Scientist: The target is a HigA family addiction module antidote protein: MLKRNLPPVHPGEILREDYINEHNLTITEVAEGLGIARANLSAIVNGRAGISPEMAVKLAEAFGNTPQFWGNLQKNYELWHAERTVNRSKIRHFWEEWKSVQPT

The starting nanobody, numbered sequentially along its chain, is: QVQLQESGGGLVQAGGSLRLSCTYSGQRIGRPLMGWFRQAPGKERETVATIFRGTGYTQYADAVKGRFTISRDNAKDTVYLEMNSLKPEDTAVYYCASGLDLLFNPELANWGQGTQVTVSS

Backbone model:
């Protein structure tokens, strides 16, 4: 069984595997269809760049889903990583009920 | 064009387990995402779990994390939901769905007819 704290898949990998490769498209074809440089799409599908809100709108138009679909994938990925890297032990708790709970 | 058939529902005691199956037939292209949804009496349908067919990436509702596991067998065109540590609040009709965007535009998905899961205390 896989462990529950494994990182989420990068949204670019989902785009590459589930939308581009599954439709027998090439990176070149999709970049042309999106009106972007191939190198920009390549960076996304290889996990070197995230999906910006502008890109989420373009992908939704191209593939027939919603900008929120792509944005949610990117947000979940980014939040998972931030929760593992941000040091919360010194962050002040501001509300009286919350002040009694120790930062972990 | 696309047909989804659920099976495996039934009556089970709290703490018990069930395994749901969903067999997919028809056009695969344009259907990268599959998932399970549920609707309890008097409540809105809610997402339970989703899986991307290509990457196998899964997502779960908070209420079922640690208890339910979604999986797929692409060779059999089948998606499973293994439900463990069942609670009375898991009682619902469970639906299988397939589409481009099950989370934000589920009206455009293909839906099965549903299978009843009843968890008694």
């Amino acid at each position: 069984m896989l462990k529950r704290n494994l990182p989420p898949v990068h949204p670019g990998e989902i785009l590459r595997e589930d939308y581009i490769n599954e439709h027998n498209l090439t990176i070149t074809e999709v970049a042309e269809g999106l009106g972007i440089a191939r190198a920009n799409l390549s960076a996304i599908v290889n996990g070197r760049a995230g999906i910006s809100p502008e890109m989420a709108v373009k992908l939704a138009e191209a593939f027939g889903n919603t900008p929120q679909f792509w944005g949610n994938l990117q947000k979940n990925y980014e939040l998972w990583h931030a929760e593992r890297t941000v040091n919360r032990s010194k962050i002040r708790h501001f509300w009286e009920e919350w002040k009694s709970v120790q930062p972990t | 064009q696309v047909q989804l058939q659920e099976s495996g529902g039934g009556l089970v005691q709290a703490g018990g387990s069930l395994r749901l199956s969903c067999t997919y037939s028809g056009q695969r292209i344009g259907r990268p995402l599959m998932g399970w949804f549920r609707q309890a009496p008097g409540k809105e349908r809610e997402t339970v779990a989703t899986i991307f067919r290509g990457t196998g990436y899964t997502q779960y509702a908070d209420a079922v994390k640690g208890r339910f596991t979604i999986s797929r067998d692409n060779a059999k065109d089948t998606v499973y939901l293994e439900m463990n540590s069942l609670k009375p609040e898991d009682t619902a009709v469970y639906y299988c769905a397939s589409g481009l965007d099950l989370l934000f535009n589920p009206e455009l998905a293909n839906w099965g007819q549903g299978t009843q899961v009843t968890v008694s205390s």

Colleague: All structures and changes in binding here are computed predictions, not measurements.

Scientist: What does binder Asn105 to Arg do in CDR3?

Colleague: It outperforms the starting design in silico and becomes the parent sequence. Asn105 only grazes target Thr66, whereas Arg rests against it and hydrogen-bonds to the backbone of target Gly64. Its longer reach toward this loop probably helps.

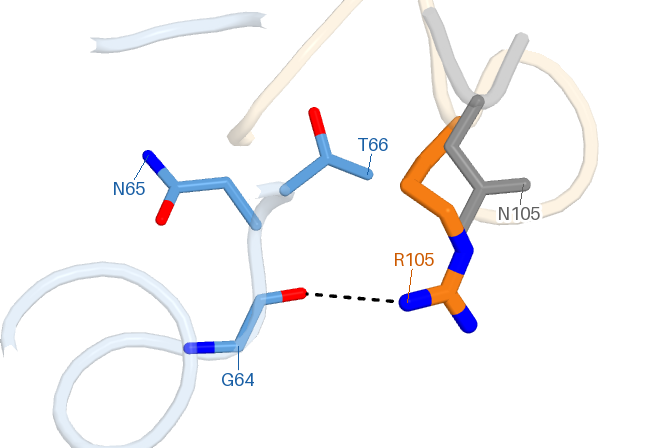
Binder Asn105 to Arg near target Gly64 and Thr66, with the old side chain gray, the new one orange and target residues blue. These views use one predicted model apiece and draw its polar contacts as dashes; some don't hold up in repeat predictions, and the text doesn't count them.

Scientist: And Phe52 to Leu, in CDR2?

Colleague: This variant underperforms in silico, so Phe stays. The ring contacts target Ile14, Asp18, Phe69 and Leu73, while Leu reaches only the first two. Binder Tyr57 picks up target Leu73 but loses Pro8. Leucine is hydrophobic too, but seems too small to span this patch.

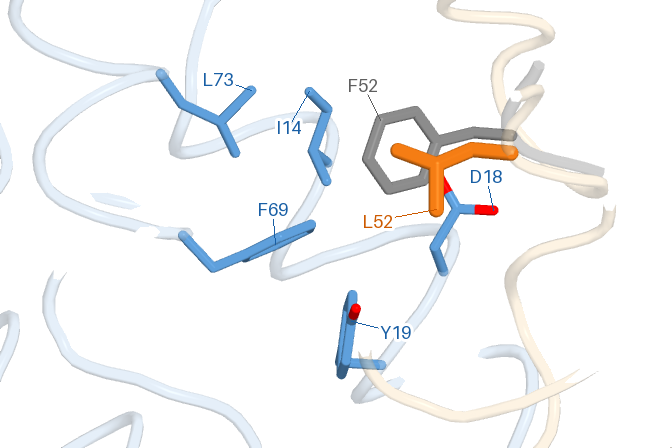
Binder Phe52 to Leu among target Ile14, Asp18, Phe69 and Leu73.

Scientist: How does Phe104 to Tyr fare in CDR3?

Colleague: It roughly matches the parent sequence in silico and is not kept. Both rings lie against target Thr66, Gln68 and Phe69. Tyr trades packing against target Asn72 for a hydrogen bond, apparently an even exchange.

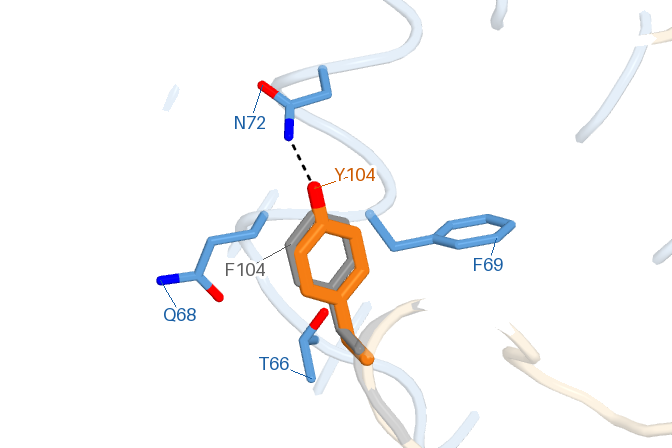
Binder Phe104 to Tyr beside target Thr66, Gln68, Phe69 and Asn72.

Scientist: What about Gly54 to Asp, in CDR2?

Colleague: In silico it underperforms, and Gly remains. Asp keeps the backbone hydrogen bond to target Asp18 and adds packing against Glu17 and Asp18. However, its negative charge sits close to target Asp18 and Glu22, and repulsion likely outweighs the added contact.

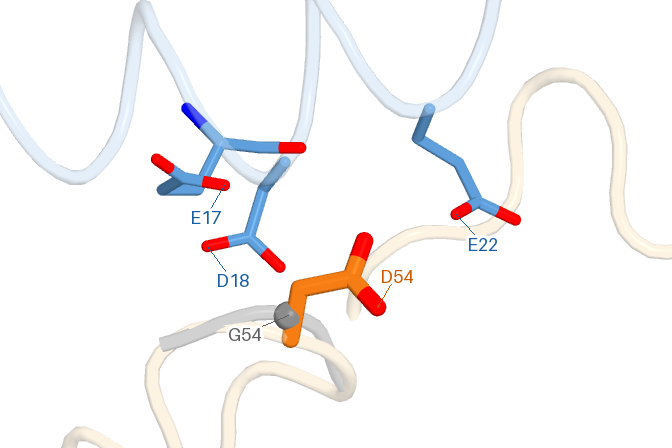
Binder Gly54 to Asp near target Glu17, Asp18 and Glu22.

Scientist: Suppose Arg31 to Tyr in CDR1 comes with Phe52 to Trp.

Colleague: The pair underperforms badly in silico and is dropped. No reliable bound structure emerges, so the new contacts are unknown. Arg31 only brushes target His23, while Phe52 touches four target residues. Trp may be too bulky there, but the two effects cannot be separated.

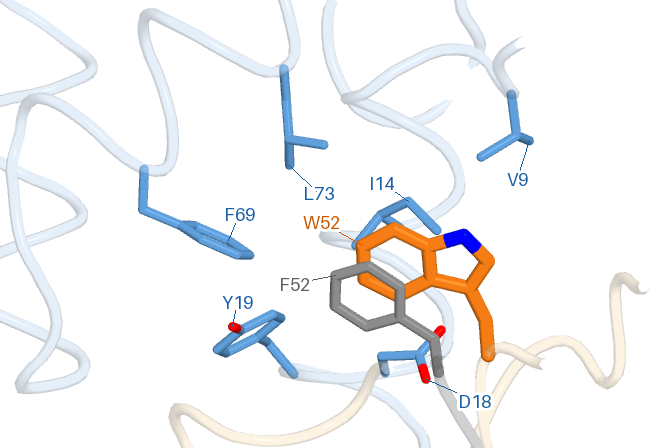
Binder Phe52 to Trp with target Ile14, Asp18, Phe69 and Leu73.

Scientist: What happens with Ile29 to Met, in CDR1?

Colleague: Performance in silico is about level, so Ile stays. Either side chain leans on target His23, suggesting some freedom of shape here. Elsewhere, target Gly64 gains contact with binder Leu100 and loses its hydrogen bond from binder Arg105.

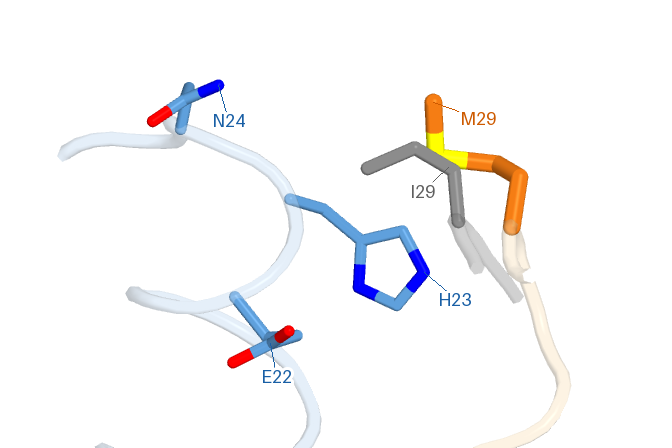
Binder Ile29 to Met beside target Glu22, His23 and Asn24.

Scientist: And Arg53 to Ala, in CDR2?

Colleague: That underperforms the parent sequence in silico and is set aside. Arg53 hardly touches target Asp18 and Glu22. Ala makes a backbone hydrogen bond to Asp18, while binder Arg105 loses its bond to target Gly64. Perhaps Arg53 attracts the acidic patch without needing close contact.

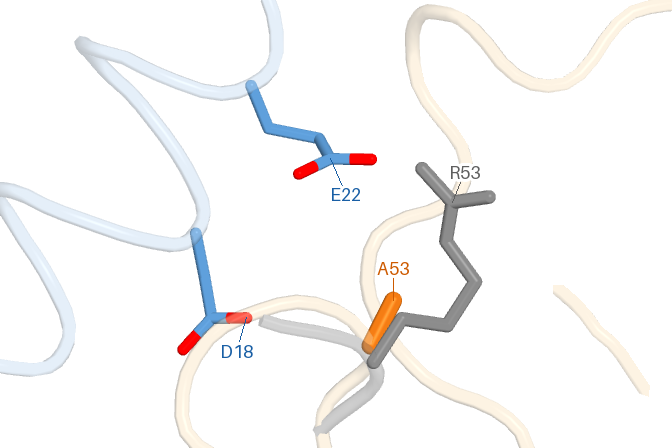
Binder Arg53 to Ala near target Asp18 and Glu22.

Scientist: How about Gly30 to Tyr in CDR1 with Thr55 to Gln in CDR2?

Colleague: Together they underperform in silico, and neither is kept. Tyr30 gives up a backbone hydrogen bond to target His23, instead bonding to Asp18 and lying against Glu22 and His23. Gln55 bonds to target Glu13 but lacks threonine's side-chain bond to Asp18. Binder Ile29 also leaves target His23, and binder Arg105 loses its bond to target Gly64. The losses may outweigh the gains, though neither substitution can be singled out.

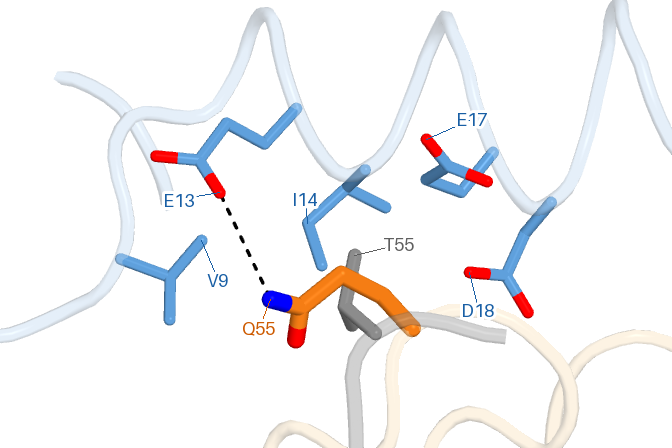
Binder Thr55 to Gln with target Glu13, Ile14, Glu17 and Asp18.

Scientist: What comes of Tyr57 to Ile, in CDR2?

Colleague: It underperforms by a wide margin in silico, so Tyr remains. The tyrosine covers target Pro8, Val9 and Ile14, and the variant cannot be placed on the target with confidence. A short, branched side chain probably cannot replace the broad ring on this nonpolar surface.

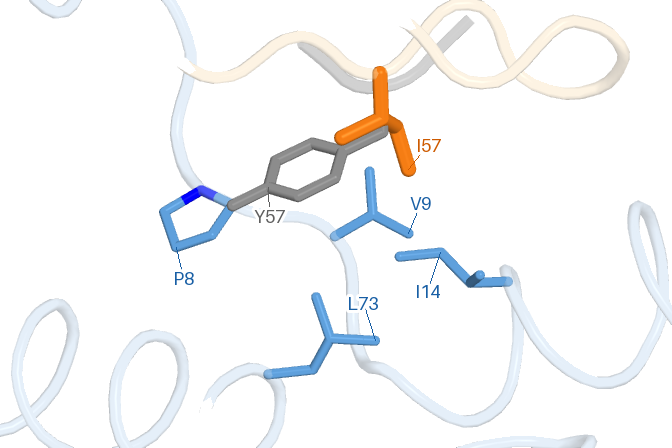
Binder Tyr57 to Ile near target Pro8, Val9, Ile14 and Leu73.

Scientist: And Leu100 to Asn, in CDR3?

Colleague: This variant outperforms in silico and becomes the parent sequence. Leu100 offers a backbone hydrogen bond to target Tyr19. Asn keeps it, nestles against target Asn65, and adds bonds to Tyr19, Asn65 and the backbones of Phe63 and Gly64. An amide both donates and accepts hydrogen bonds, which seems to more than offset binder Arg105 losing its bond to target Gly64.

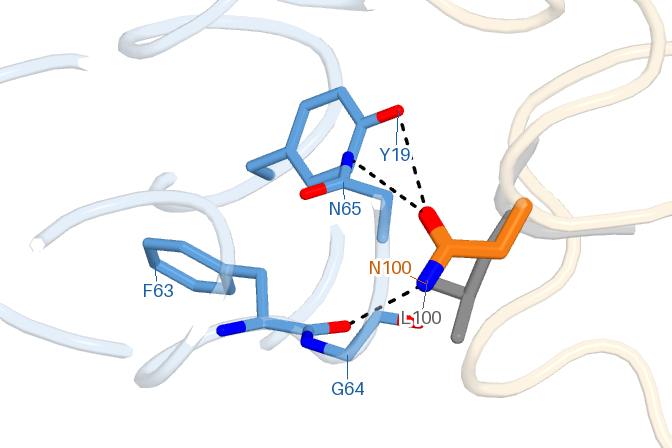
Binder Leu100 to Asn among target Tyr19, Phe63, Gly64 and Asn65.

Scientist: What about Leu33 to Ile in CDR1 with Gly54 to Lys?

Colleague: The combination outperforms the parent sequence in silico, and both carry forward. Residue 33 touches target Phe69 either way. Lys54 retains the backbone bond to target Asp18 and adds packing against Glu17 and Asp18, as aspartate does, but without the like charge. That could help, as could a better fit of Ile33.

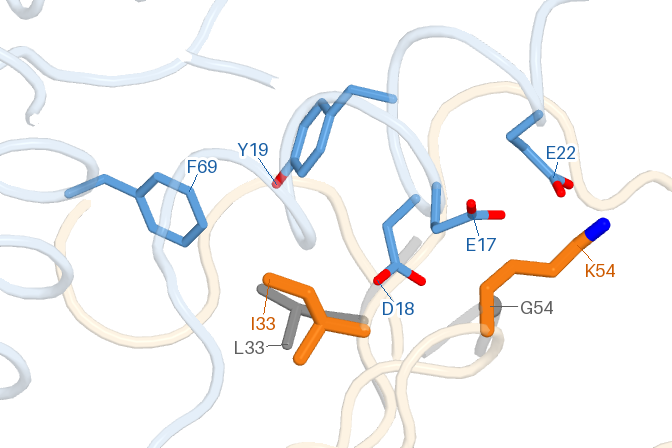
Binder Leu33 to Ile and Gly54 to Lys with target Glu17, Asp18 and Phe69.

Scientist: How does Pro32 to Arg do in CDR1?

Colleague: It underperforms in silico, so Pro stays. Proline sits against target Asp18 and Tyr19. Arg keeps Tyr19 but leaves Asp18, touching and hydrogen-bonding to target His23. Binder Arg53 and Lys54 gain salt bridges to target Glu22 and Glu17, respectively, yet proline's fit or its stiffening of the loop may matter more.

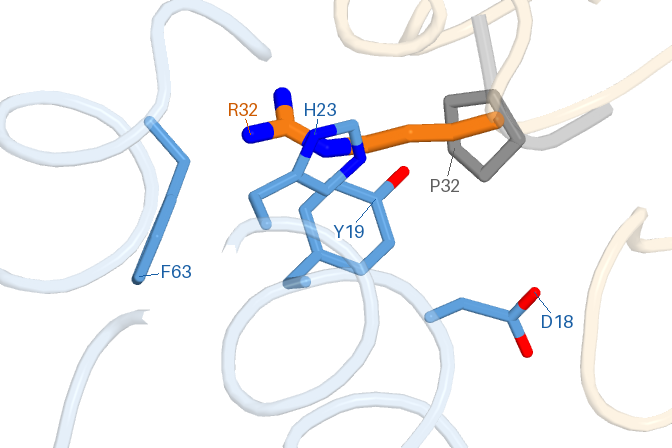
Binder Pro32 to Arg beside target Asp18, Tyr19 and His23.

Scientist: And Arg31 to Asn together with Thr55 to Ala?

Colleague: They come out about even in silico, and the parent sequence stands. Neither residue at 31 holds a steady target contact. Ala55 keeps target Ile14 and the backbone bond to Asp18, but loses Val9, Glu13, Glu17 and the side-chain bond to Asp18. Those look dispensable, unless Asn31 somehow compensates.

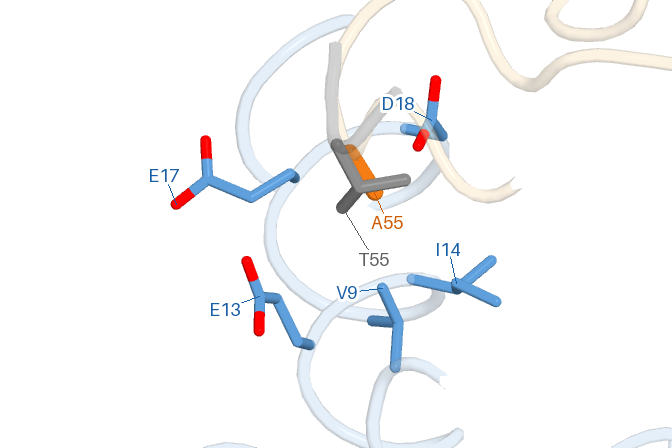
Binder Thr55 to Ala with target Val9, Glu13, Ile14, Glu17 and Asp18.

Scientist: What does Phe52 to Asp do?

Colleague: It underperforms severely in silico, gives no dependable complex, and is discarded. The substitution removes the ring lying against target Ile14, Phe69 and Leu73. It would also put a carboxylate in a largely hydrophobic site beside target Asp18, probably a further penalty.

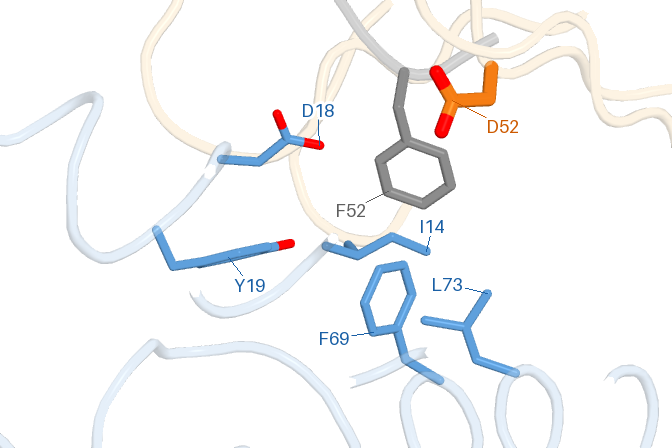
Binder Phe52 to Asp among target Ile14, Asp18, Phe69 and Leu73.

Scientist: How about Lys54 to Ala?

Colleague: In silico it is on a par with the parent sequence, which keeps Lys. Ala preserves the packing against target Glu17 and Asp18 and the backbone bond to Asp18. Positive charge therefore looks unnecessary here. The earlier gain may come from simply having a nonacidic side chain at 54, from Ile33, or from both.

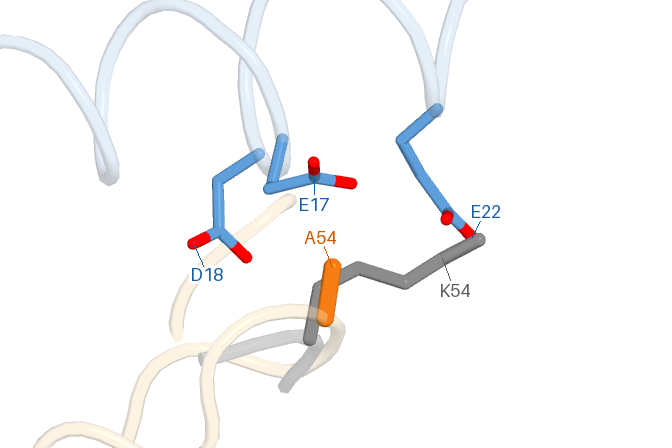
Binder Lys54 to Ala near target Glu17, Asp18 and Glu22.

Scientist: And Thr55 to Arg?

Colleague: That variant greatly underperforms in silico, so Thr stays. Arg forms a salt bridge with target Glu13 and retains Ile14, Glu17 and the backbone bond to Asp18. It loses target Val9 and the side-chain bond to Asp18, but so does the tolerated alanine variant. The likelier trouble is accommodating a long, charged side chain.

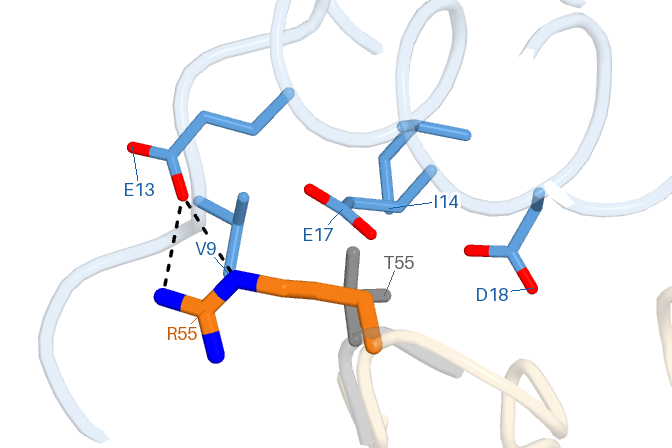
Binder Thr55 to Arg beside target Glu13, Ile14, Glu17 and Asp18.

Scientist: What happens with Asp101 to Arg, in CDR3?

Colleague: It underperforms sharply in silico and is rejected, with no trustworthy bound arrangement. Asp101 tucks against target Asn65 and Phe69 and hydrogen-bonds to both the backbone and side chain of Thr66. Arginine, a long hydrogen-bond donor, presumably cannot stand in for this compact acceptor.

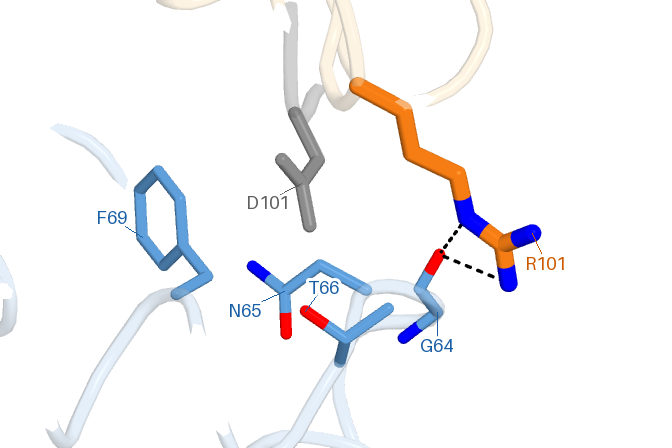
Binder Asp101 to Arg near target Asn65, Thr66 and Phe69.

Scientist: Suppose Ile33 to Leu is paired with Thr55 to Gly.

Colleague: In silico the pair underperforms heavily, and neither is adopted. Leu33 still touches target Phe69, but Gly55 keeps only the backbone bond to target Asp18. Binder Tyr57 also loses target Ile14, though it bonds to Asn76, and binder Arg53 gains a salt bridge to target Glu22. Uncovering Ile14 or loosening CDR2 could be responsible, and the reversion at 33 may contribute.

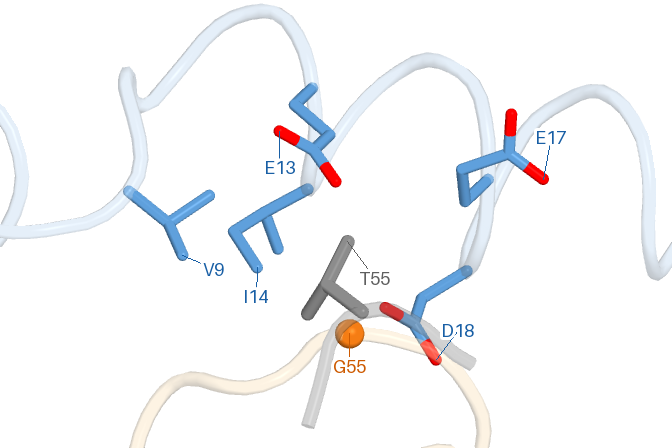
Binder Thr55 to Gly with target Val9, Ile14 and Asp18.

Scientist: What about Thr55 to Ile?

Colleague: It essentially ties with the parent sequence in silico, so Thr is retained. Ile contacts target Glu13, Ile14, Glu17 and Asp18 and keeps the backbone bond, while binder Lys54 gains a salt bridge to target Glu17. Contact with target Val9 and the hydroxyl's bond to Asp18 disappear, again suggesting that neither is essential.

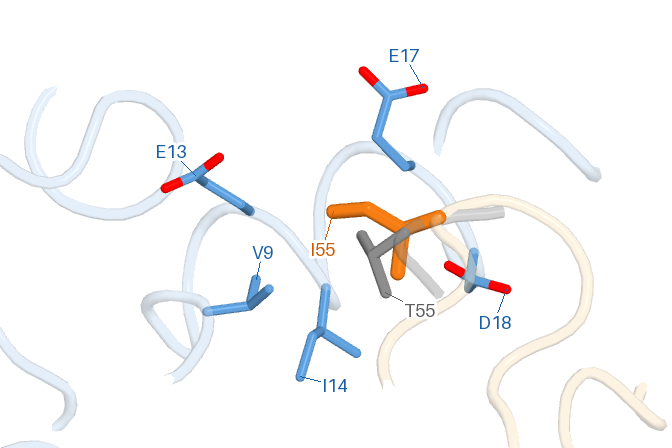
Binder Thr55 to Ile beside target Glu13, Ile14, Glu17 and Asp18.

Scientist: Which design is best overall?

Colleague: The one carrying Leu33 to Ile, Gly54 to Lys, Leu100 to Asn and Asn105 to Arg. It far outperforms the starting design in silico, and its interface is predicted with confidence.

Its sequence is: QVQLQESGGGLVQAGGSLRLSCTYSGQRIGRPIMGWFRQAPGKERETVATIFRKTGYTQYADAVKGRFTISRDNAKDTVYLEMNSLKPEDTAVYYCASGNDLLFRPELANWGQGTQVTVSS

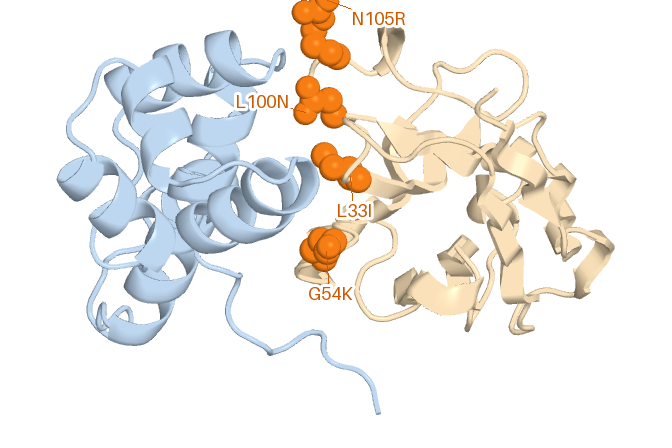
The whole final complex, with the target pale blue, the binder pale orange and side chains that differ from the start as orange spheres.

Scientist: So what does this target want from a binder?

Colleague: The predictions favor aromatic rings on its hydrophobic surface: binder Phe52 against target Ile14, Phe69 and Leu73, and binder Tyr57 over target Pro8, Val9 and Ile14. Binder position 104 takes Phe or Tyr. In CDR1, Pro32 is preferred to Arg, Ile33 rests on target Phe69, and position 29 accepts Ile or Met.

Around target residues 63 to 66, they favor polar partners from CDR3: an amide at 100, the short acidic Asp101 and the long reach of Arg105. Along the target's acidic helix, they favor keeping binder Arg53 and the backbone bonds from positions 54 and 55 to target Asp18. Lys or Ala suits 54, while 55 takes a modest, uncharged side chain that touches target Ile14, such as Thr, Ile or probably Ala.

They argue against losing the rings at 52 and 57, placing an acid at 52 or 54, and putting Arg at 55 or 101. Trp52, Gln55 and Gly55 are also suspect, though each appears only alongside another substitution. Extra salt bridges do not by themselves promise stronger predicted binding, since several variants gain them and still underperform.